# Nanobody design against 8-oxo-dGTP diphosphatase

The target is 8-oxo-dGTP diphosphatase from Micromonosporaceae.

Target sequence: MHVVVTGALVENGAVLLVHRRPTRRAYPDLWDLPGGHVEAGESELQALAREMREELGVHIVAESSSRLGDWHAGSGEDAVHVGVWQIGDWVGSPTNRAPDEHDDIAWVGISELSGLPLVHDDMAALVRSLREPDRLPRRDEARTAASPSGPEVHRCSPLRS

Starting nanobody: EVQLQASGGGFVQPGGSLRLSCAASGYAFRLTSMGWFRQAPGKEREFVSAISYKGGGTTYYADSVKGRFTISRDNSKNTVYLQMNSLRAEDTATYYCAPVVVTASGNVYPVSDYWGQGTQVTVSS

Backbone model:
């Protein structure tokens, strides 16, 4: 069984998604949360932080992260357990640093996720239920702003209060 | 929630033309590859055509429709189209649109079991 962690960077009513290359063996051409395998000796949160640096070039704020749930797929030796985390704050601007695995990244409004082909129904349910973290602890109170029902941001987002 | 509304079907003589439209609800349309499928009575649903969401929109066609059908999309209207020319009796079917995924080998699969209402195309001599 494989243990995987994925992170939802959530700001300004949107979530950052990655698009899996059509050449991928698992879930080709579907939208997914960024993430990867939990390595020996890592916690899920440690793996989350490492994968966000490696895939997107961002440094997550650990206290802004909370576990939303999980999903399971596959069987036998290919079974996977995927932890799903919400990330409220980070340093840096996300870029696609894993172009061999993903051919696109995009900020997608949470209210507009209906109909988007995502890798798994259980992850889709978690992602579609995301909302702007309007009371998430931040290093600076000036970071909060108006939030309809979910988030979209870069670190320089107008979502400040 | 996703809604898929196919229209533009009708009765046409062999050799005639029809243009199908499929309006999709949702912001996700611009990030979604779309396809057309058809089902004749007593037959399984089969792939007709697909268009990728990216760039200029790579197109895919079943061998039976290549050169006669053209798929296109208009992201500003959340709509995918199928221009059908040189229609034949064997093209008679209910036509459906759906979000799809496309593998590197060009295989096209529907994302879900939701098909919406189709539009009937009848080609009769």
């Amino acid at each position: 069984m494989h243990v995987v962690v994925t992170g939802a960077l959530v700001e300004n009513g949107a979530v950052l998604l990655v698009h899996r290359r059509p050449t991928r063996r698992a879930y080709p051409d579907l939208w997914d949360l960024p993430g990867g395998h939990v390595e020996a000796g890592e916690s899920e949160l440690q793996a989350l932080a490492r994968e966000m640096r490696e895939e997107l070039g961002v440094h997550i704020v650990a206290e802004s992260s909370s576990r939303l749930g999980d999903w399971h797929a596959g069987s036998g030796e290919d079974a996977v357990h995927v932890g799903v985390w919400q990330i409220g704050d980070w340093v840096g601007s996300p870029t696609n640093r894993a172009p061999d695995e993903h051919d696109d990244i995009a900020w997608v409004g949470i209210s507009e996720l209906s109909g988007l082909p995502l890798v798994h129904d259980d992850m889709a349910a978690l992602v579609r239920s995301l909302r702007e973290p309007d009371r998430l602890p931040r290093r600076d109170e000036a970071r909060t702003a108006a939030s309809p029902s979910g988030p979209e941001v870069h670190r320089c987002s107008p979502l400040r209060s | 929630e996703v809604q898929l509304q196919a229209s533009g079907g009708g009765f046409v003589q062999p050799g005639g033309s029809l243009r199908l439209s499929c309006a999709a609800s949702g912001y996700a349309f611009r990030l979604t590859s779309m396809g057309w499928f058809r089902q004749a009575p007593g037959k399984e649903r089969e792939f007709v055509s697909a268009i990728s969401y990216k760039g200029g929109g790579t197109t895919y066609y079943a061998d039976s429709v290549k050169g006669r059908f053209t798929i296109s999309r208009d992201n500003s209207k959340n709509t995918v189209y199928l221009q059908m020319n040189s229609l034949r009796a064997e093209d008679t079917a209910t036509y459906y649109c759906a979000p799809v995924v496309v593998t590197a080998s060009g295989n096209v699969y529907p994302v879900s079991d939701y098909w919406g209402q189709g539009t009937q195309v009848t080609v009769s001599s």

The structures and binding effects described here, however plausible, are computed rather than measured.

## Round 1

V101S and T103S, both in CDR3, together increase predicted affinity over the starting design. S101 rests against target D29 and L30 as the valine does, while S103 only grazes target P22. The binder shifts, and its S33 gains a hydrogen bond to target D29. Smaller side chains may allow this seating, though neither change is tested alone. Both enter the baseline.

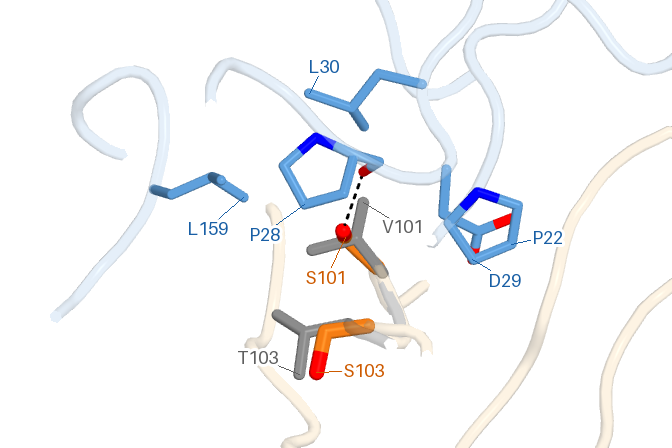
V101S and T103S near target P22, P28, D29 and L30, with the old binder overlaid on the new pose, old side chains gray, new ones orange and target residues blue. Dashes in these pictures mark polar contacts in a single prediction; the text follows the consensus of the predictions, so the two can differ.

## Round 2

L31Y in CDR1 is predicted to impair binding. Tyrosine keeps the backbone hydrogen bond and packing with target W31 and also reaches target A106 and V108. However, the binder moves, separating its V2 from target G115 and breaking the bond from its S33 to target D29. The larger ring seems to cost more than it adds, and leucine stays.

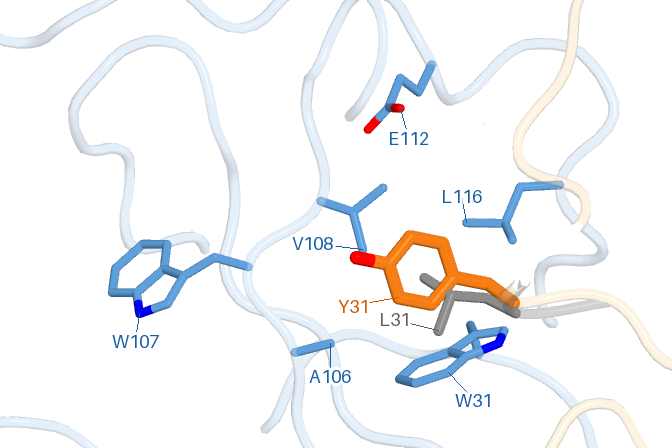
L31Y beside target W31, A106 and V108.

## Round 3

The combination S33I, S103N, Y109R and S112F is strongly disfavored by the calculation. No reliable complex emerges, so the new contacts are unknown. Isoleucine cannot reproduce the hydrogen bond from binder S33 to target D29, which is one possible cause.

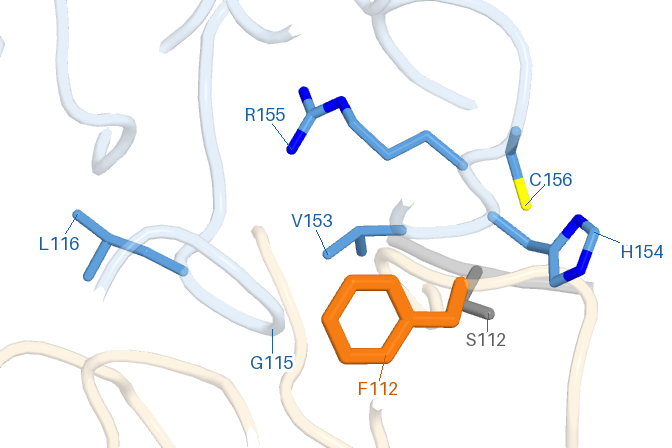
S112F, overlaid on the earlier pose, near target G115, L116 and H154.

## Round 4

With Y27V and Y53K, predicted affinity decreases sharply, and the binder cannot be placed with confidence. In the baseline, Y27 lies against target G115, while Y53 packs against target H19 and W31 and hydrogen-bonds to H19 and D104. Losing both rings plausibly removes support from CDR1 and CDR2 at once.

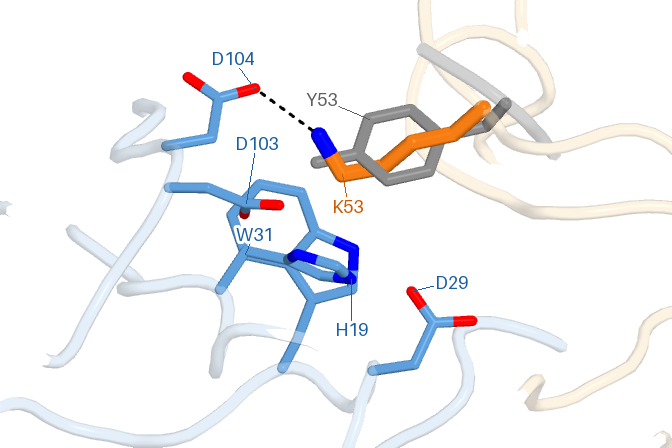
Y53K among target H19, W31, D103 and D104.

## Round 5

V102A in CDR3 makes the modelled interaction much stronger and joins the baseline. Either residue hydrogen-bonds to target D29 through its backbone, so the valine's branches are not needed for that contact. Neighboring binder S103 now settles against target P28, suggesting that less bulk lets the loop fit more closely.

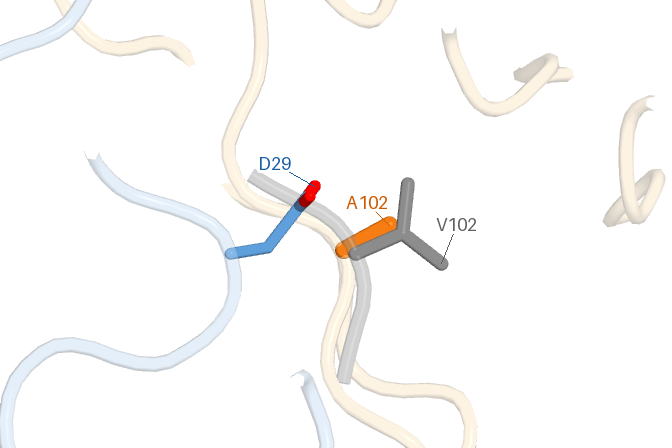
V102A next to target D29.

## Round 6

Together, A28T, T32F, Y53R and S101G are predicted to impair binding severely. The variant has no dependable placement. Several baseline contacts are at risk: binder T32 on target P117, the bonds of binder Y53, and the hydrogen bond from binder S101 to the backbone of target P28. No single change can be blamed.

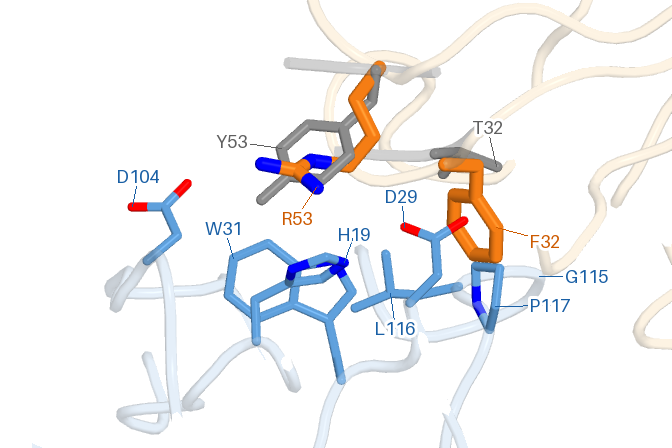
Y53R and T32F, overlaid on the earlier pose, near target H19, W31, D104 and P117.

## Round 7

A variant carrying G26P, Y53F, S101N and S103T is predicted to bind far more weakly. Its position on the target is uncertain. Phenylalanine lacks the hydroxyl that links binder Y53 to target H19 and D104, and the other changes may distort CDR1 or crowd CDR3.

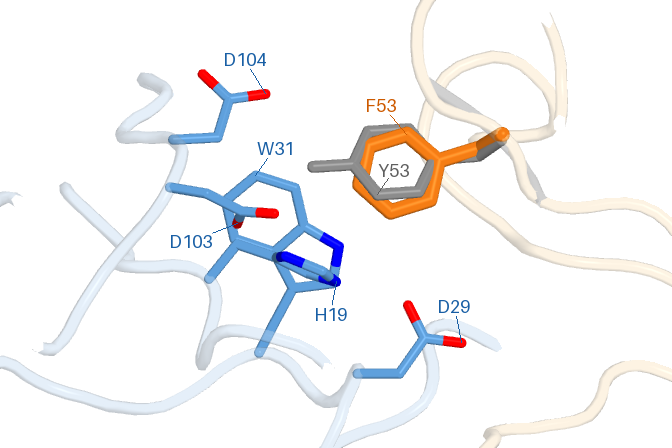
Y53F, overlaid on the earlier pose, beside target H19, W31 and D104.

## Round 8

A102L with S103N makes the modelled interaction much weaker. L102 retains the backbone bond to target D29, and N103 still meets target P28, but the binder shifts and its A104 loses packing against target P22. Both side chains grow, consistent with this part of CDR3 having little spare room.

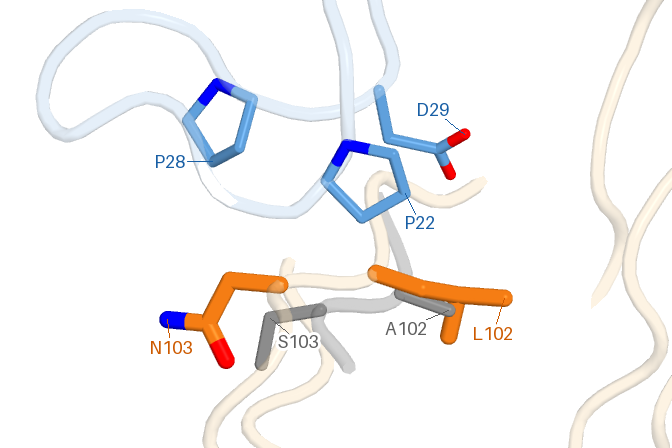
A102L and S103N near target P22, P28 and D29, with the old binder overlaid on the new pose.

## Round 9

T32E, V100P, S103R and V111R bring a large decrease in predicted affinity, with no trustworthy bound structure. Binder T32 and V111 both lean on target P117 in the baseline. Charged replacements probably suit that nonpolar ring poorly, although the other changes could also disrupt CDR3.

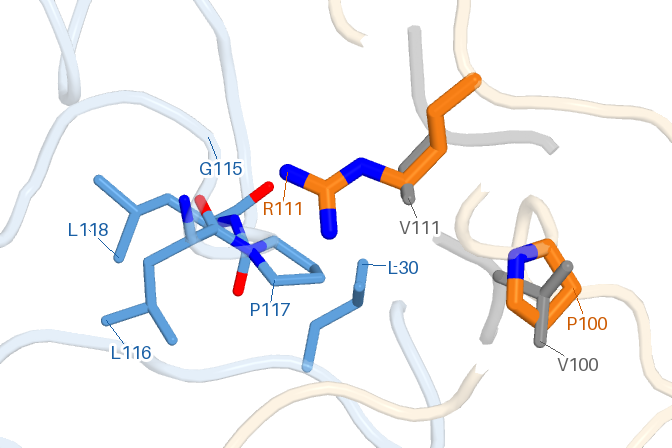
V111R and V100P, overlaid on the earlier pose, near target L30, L116 and P117.

## Round 10

Y53F, now alone, is disfavored by the calculation. The ring still sits against target H19 and W31, but the hydrogen bonds to target H19 and D104 disappear. Since only the hydroxyl is removed, those bonds appear to contribute beyond the aromatic packing. Tyrosine stays.

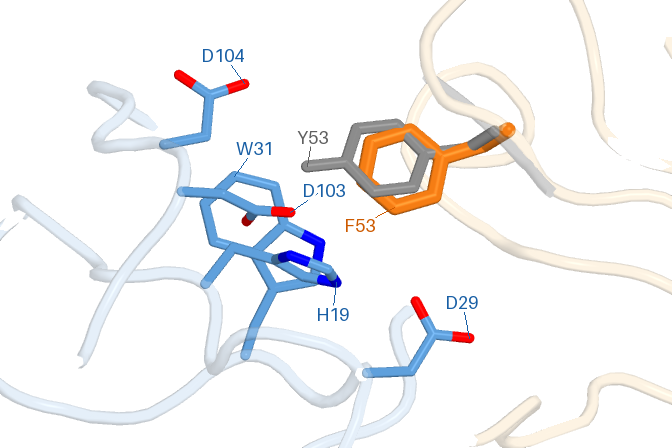
Y53F with target H19, W31 and D104.

## Round 11

A28T in CDR1 is predicted to improve binding and is carried forward. Alanine only brushes target E112 and L116. Threonine packs against both, hydrogen-bonds to the E112 backbone and forms a backbone-to-backbone bond with target G115. As the binder shifts, its K54 gains a salt bridge to target D103 and its Y53 loses the bond to target H19. The accompanying changes in round 6 evidently mask this benefit.

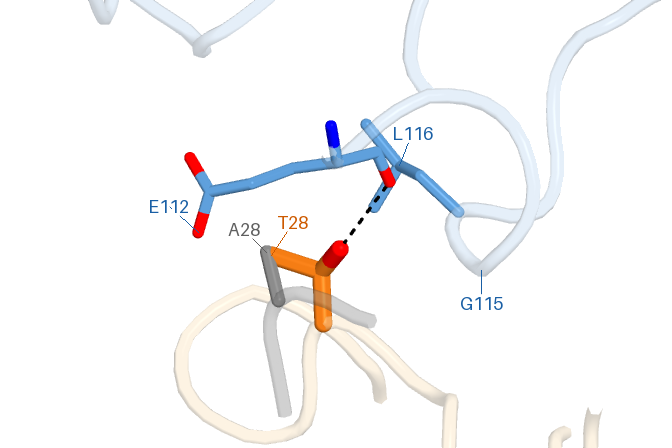
A28T beside target E112, G115 and L116.

## Round 12

With T28V, S52Y, Y109R and D113N, the nanobody is predicted to bind more tightly, and all four enter the baseline. In CDR2, S52 has no lasting contact, whereas Y52 hydrogen-bonds to target H19 and D103 and packs against target H19, P22 and D29. V28 gives up the bond to target E112 but keeps the packing and the backbone bond to target G115. Binder positions 109 and 113 make no persistent contact before or after.

Elsewhere, binder Y27 gains contact with target G115, binder L31 meets target L116, and binder Y53 regains its bond to target H19. Salt bridges from binder R30 and K54 to target E112 and D103, respectively, are lost. Y52 is a plausible contributor, but its effect is not isolated.

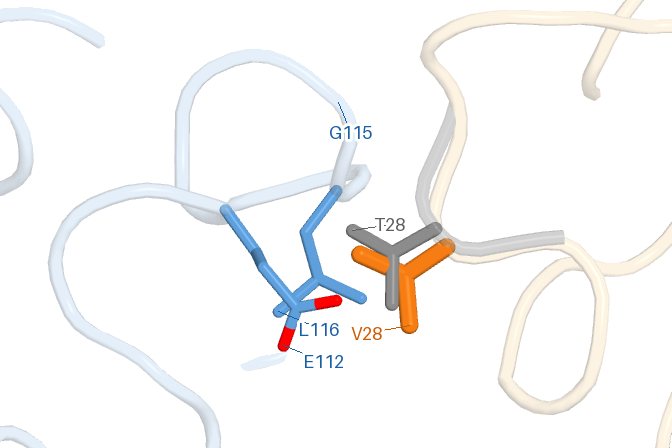
T28V beside target E112, G115 and L116.

## Round 13

V28N and L31I greatly decrease predicted affinity. I31 preserves the leucine's contacts with target W31 and L116. N28, however, only skims target E112, losing the packing and the backbone bond to target G115. This points toward the polar amide as a poor fit, without excluding a cost from isoleucine.

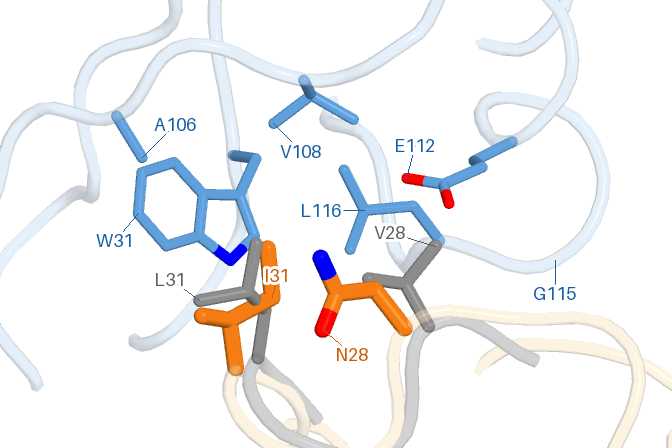
L31I and V28N near target W31, E112, G115 and L116.

## Round 14

After T32A in CDR1, the modelled interaction gets weaker. Alanine still touches target P117, and binder V2 gains contact with target G115. But binder V28 loses its backbone bond to G115, and binder K54 comes away from target D104. Threonine may therefore help position the surrounding loops.

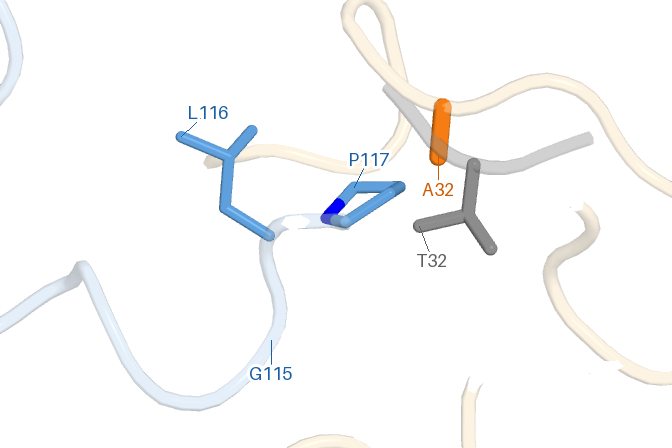
T32A near target G115, L116 and P117.

## Round 15

The pair V28Y and A102H is disfavored by the calculation. Both retain their backbone bonds as the binder shifts. Y28 additionally reaches target V108, while H102 packs against target P22 and D29 and adds a hydrogen bond to D29. These richer contacts do not explain the result.

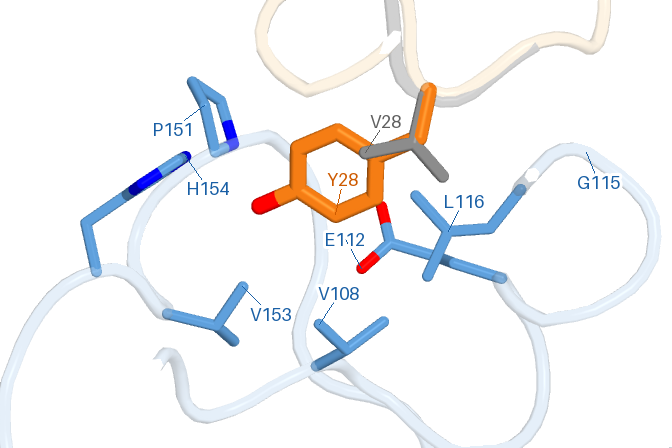
V28Y among target V108, E112, G115 and L116.

## Round 16

Y52W is predicted to impair binding greatly. Tryptophan keeps only the packing against target D29, losing the bonds to target H19 and D103 and the contact with P22. Binder T32, S33 and Y53 also lose interactions with target P117, D29 and H19, respectively. The indole probably fits poorly where tyrosine supplies both a ring and a well-placed hydroxyl.

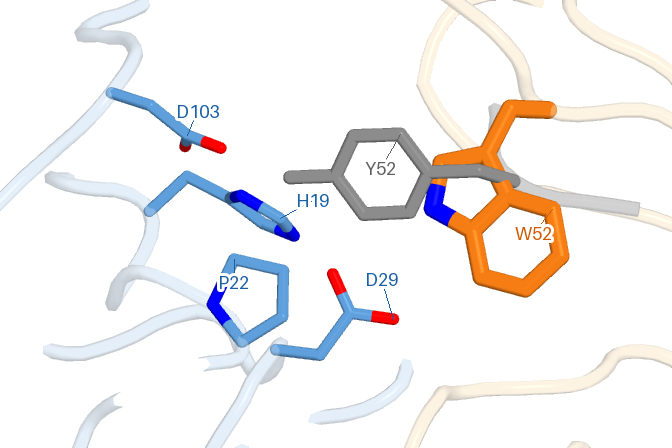
Y52W among target H19, P22, D29 and D103.

## Round 17

The S33E variant is predicted to bind much more weakly. A hydroxyl bonded to target D29 gives way to a negative charge close to that same aspartate, making repulsion a likely cause. Binder S101 gains contact with D29, but binder Y27, L31 and Y52 lose packing against target G115, L116 and P22, respectively.

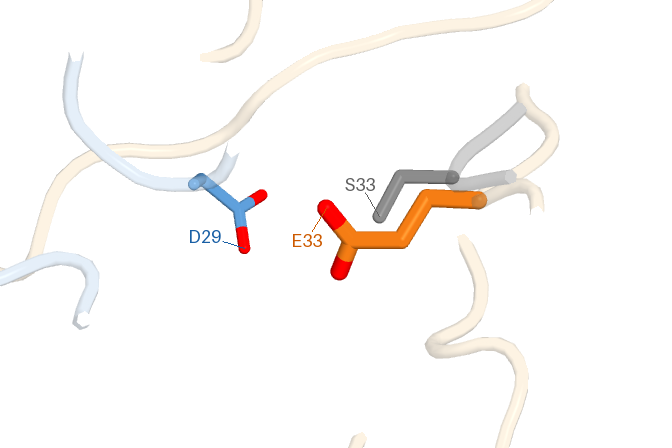
S33E next to target D29.

## What the target wants from a binder

The best design is the round 12 baseline, predicted to bind far more tightly than the start. It carries A28V, S52Y, V101S, V102A, T103S, Y109R and D113N.

Final nanobody: EVQLQASGGGFVQPGGSLRLSCAASGYVFRLTSMGWFRQAPGKEREFVSAIYYKGGGTTYYADSVKGRFTISRDNSKNTVYLQMNSLRAEDTATYYCAPVSASASGNVRPVSNYWGQGTQVTVSS

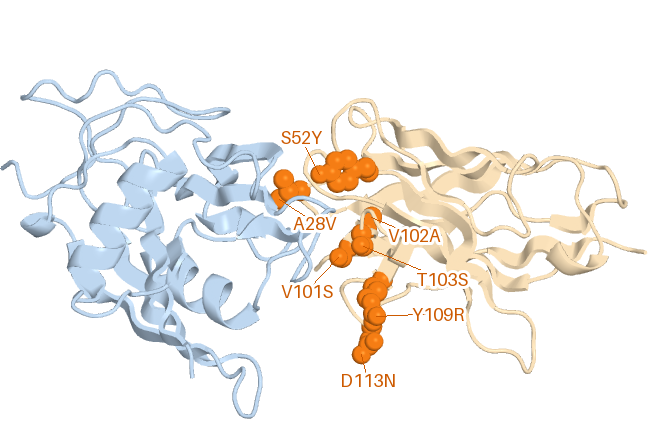
The final complex, with the target pale blue, the binder pale orange and side chains that differ from the start as orange spheres.

In CDR2, the predictions favor tyrosines at 52 and 53, whose rings pack around target H19 while their hydroxyls reach target H19, D103 and D104. In CDR1, they favor compact, branched valine or threonine at 28 against target E112 and L116, leucine at 31 on target W31, threonine at 32 on target P117, and a small neutral hydrogen-bond donor, serine, at 33 facing target D29.

In CDR3, they favor small residues from 101 to 104, where hydrogen bonds involving backbone atoms link the loop to target P22, P28 and D29. Binder V111 adds nonpolar contact with target P117.

The calculations discourage negative charge beside target D29, replacing either CDR2 tyrosine, and trimming binder position 32 or enlarging 31. Variants with bulk at binder position 102, or asparagine or tyrosine at 28, also fare worse, even when they gain contacts.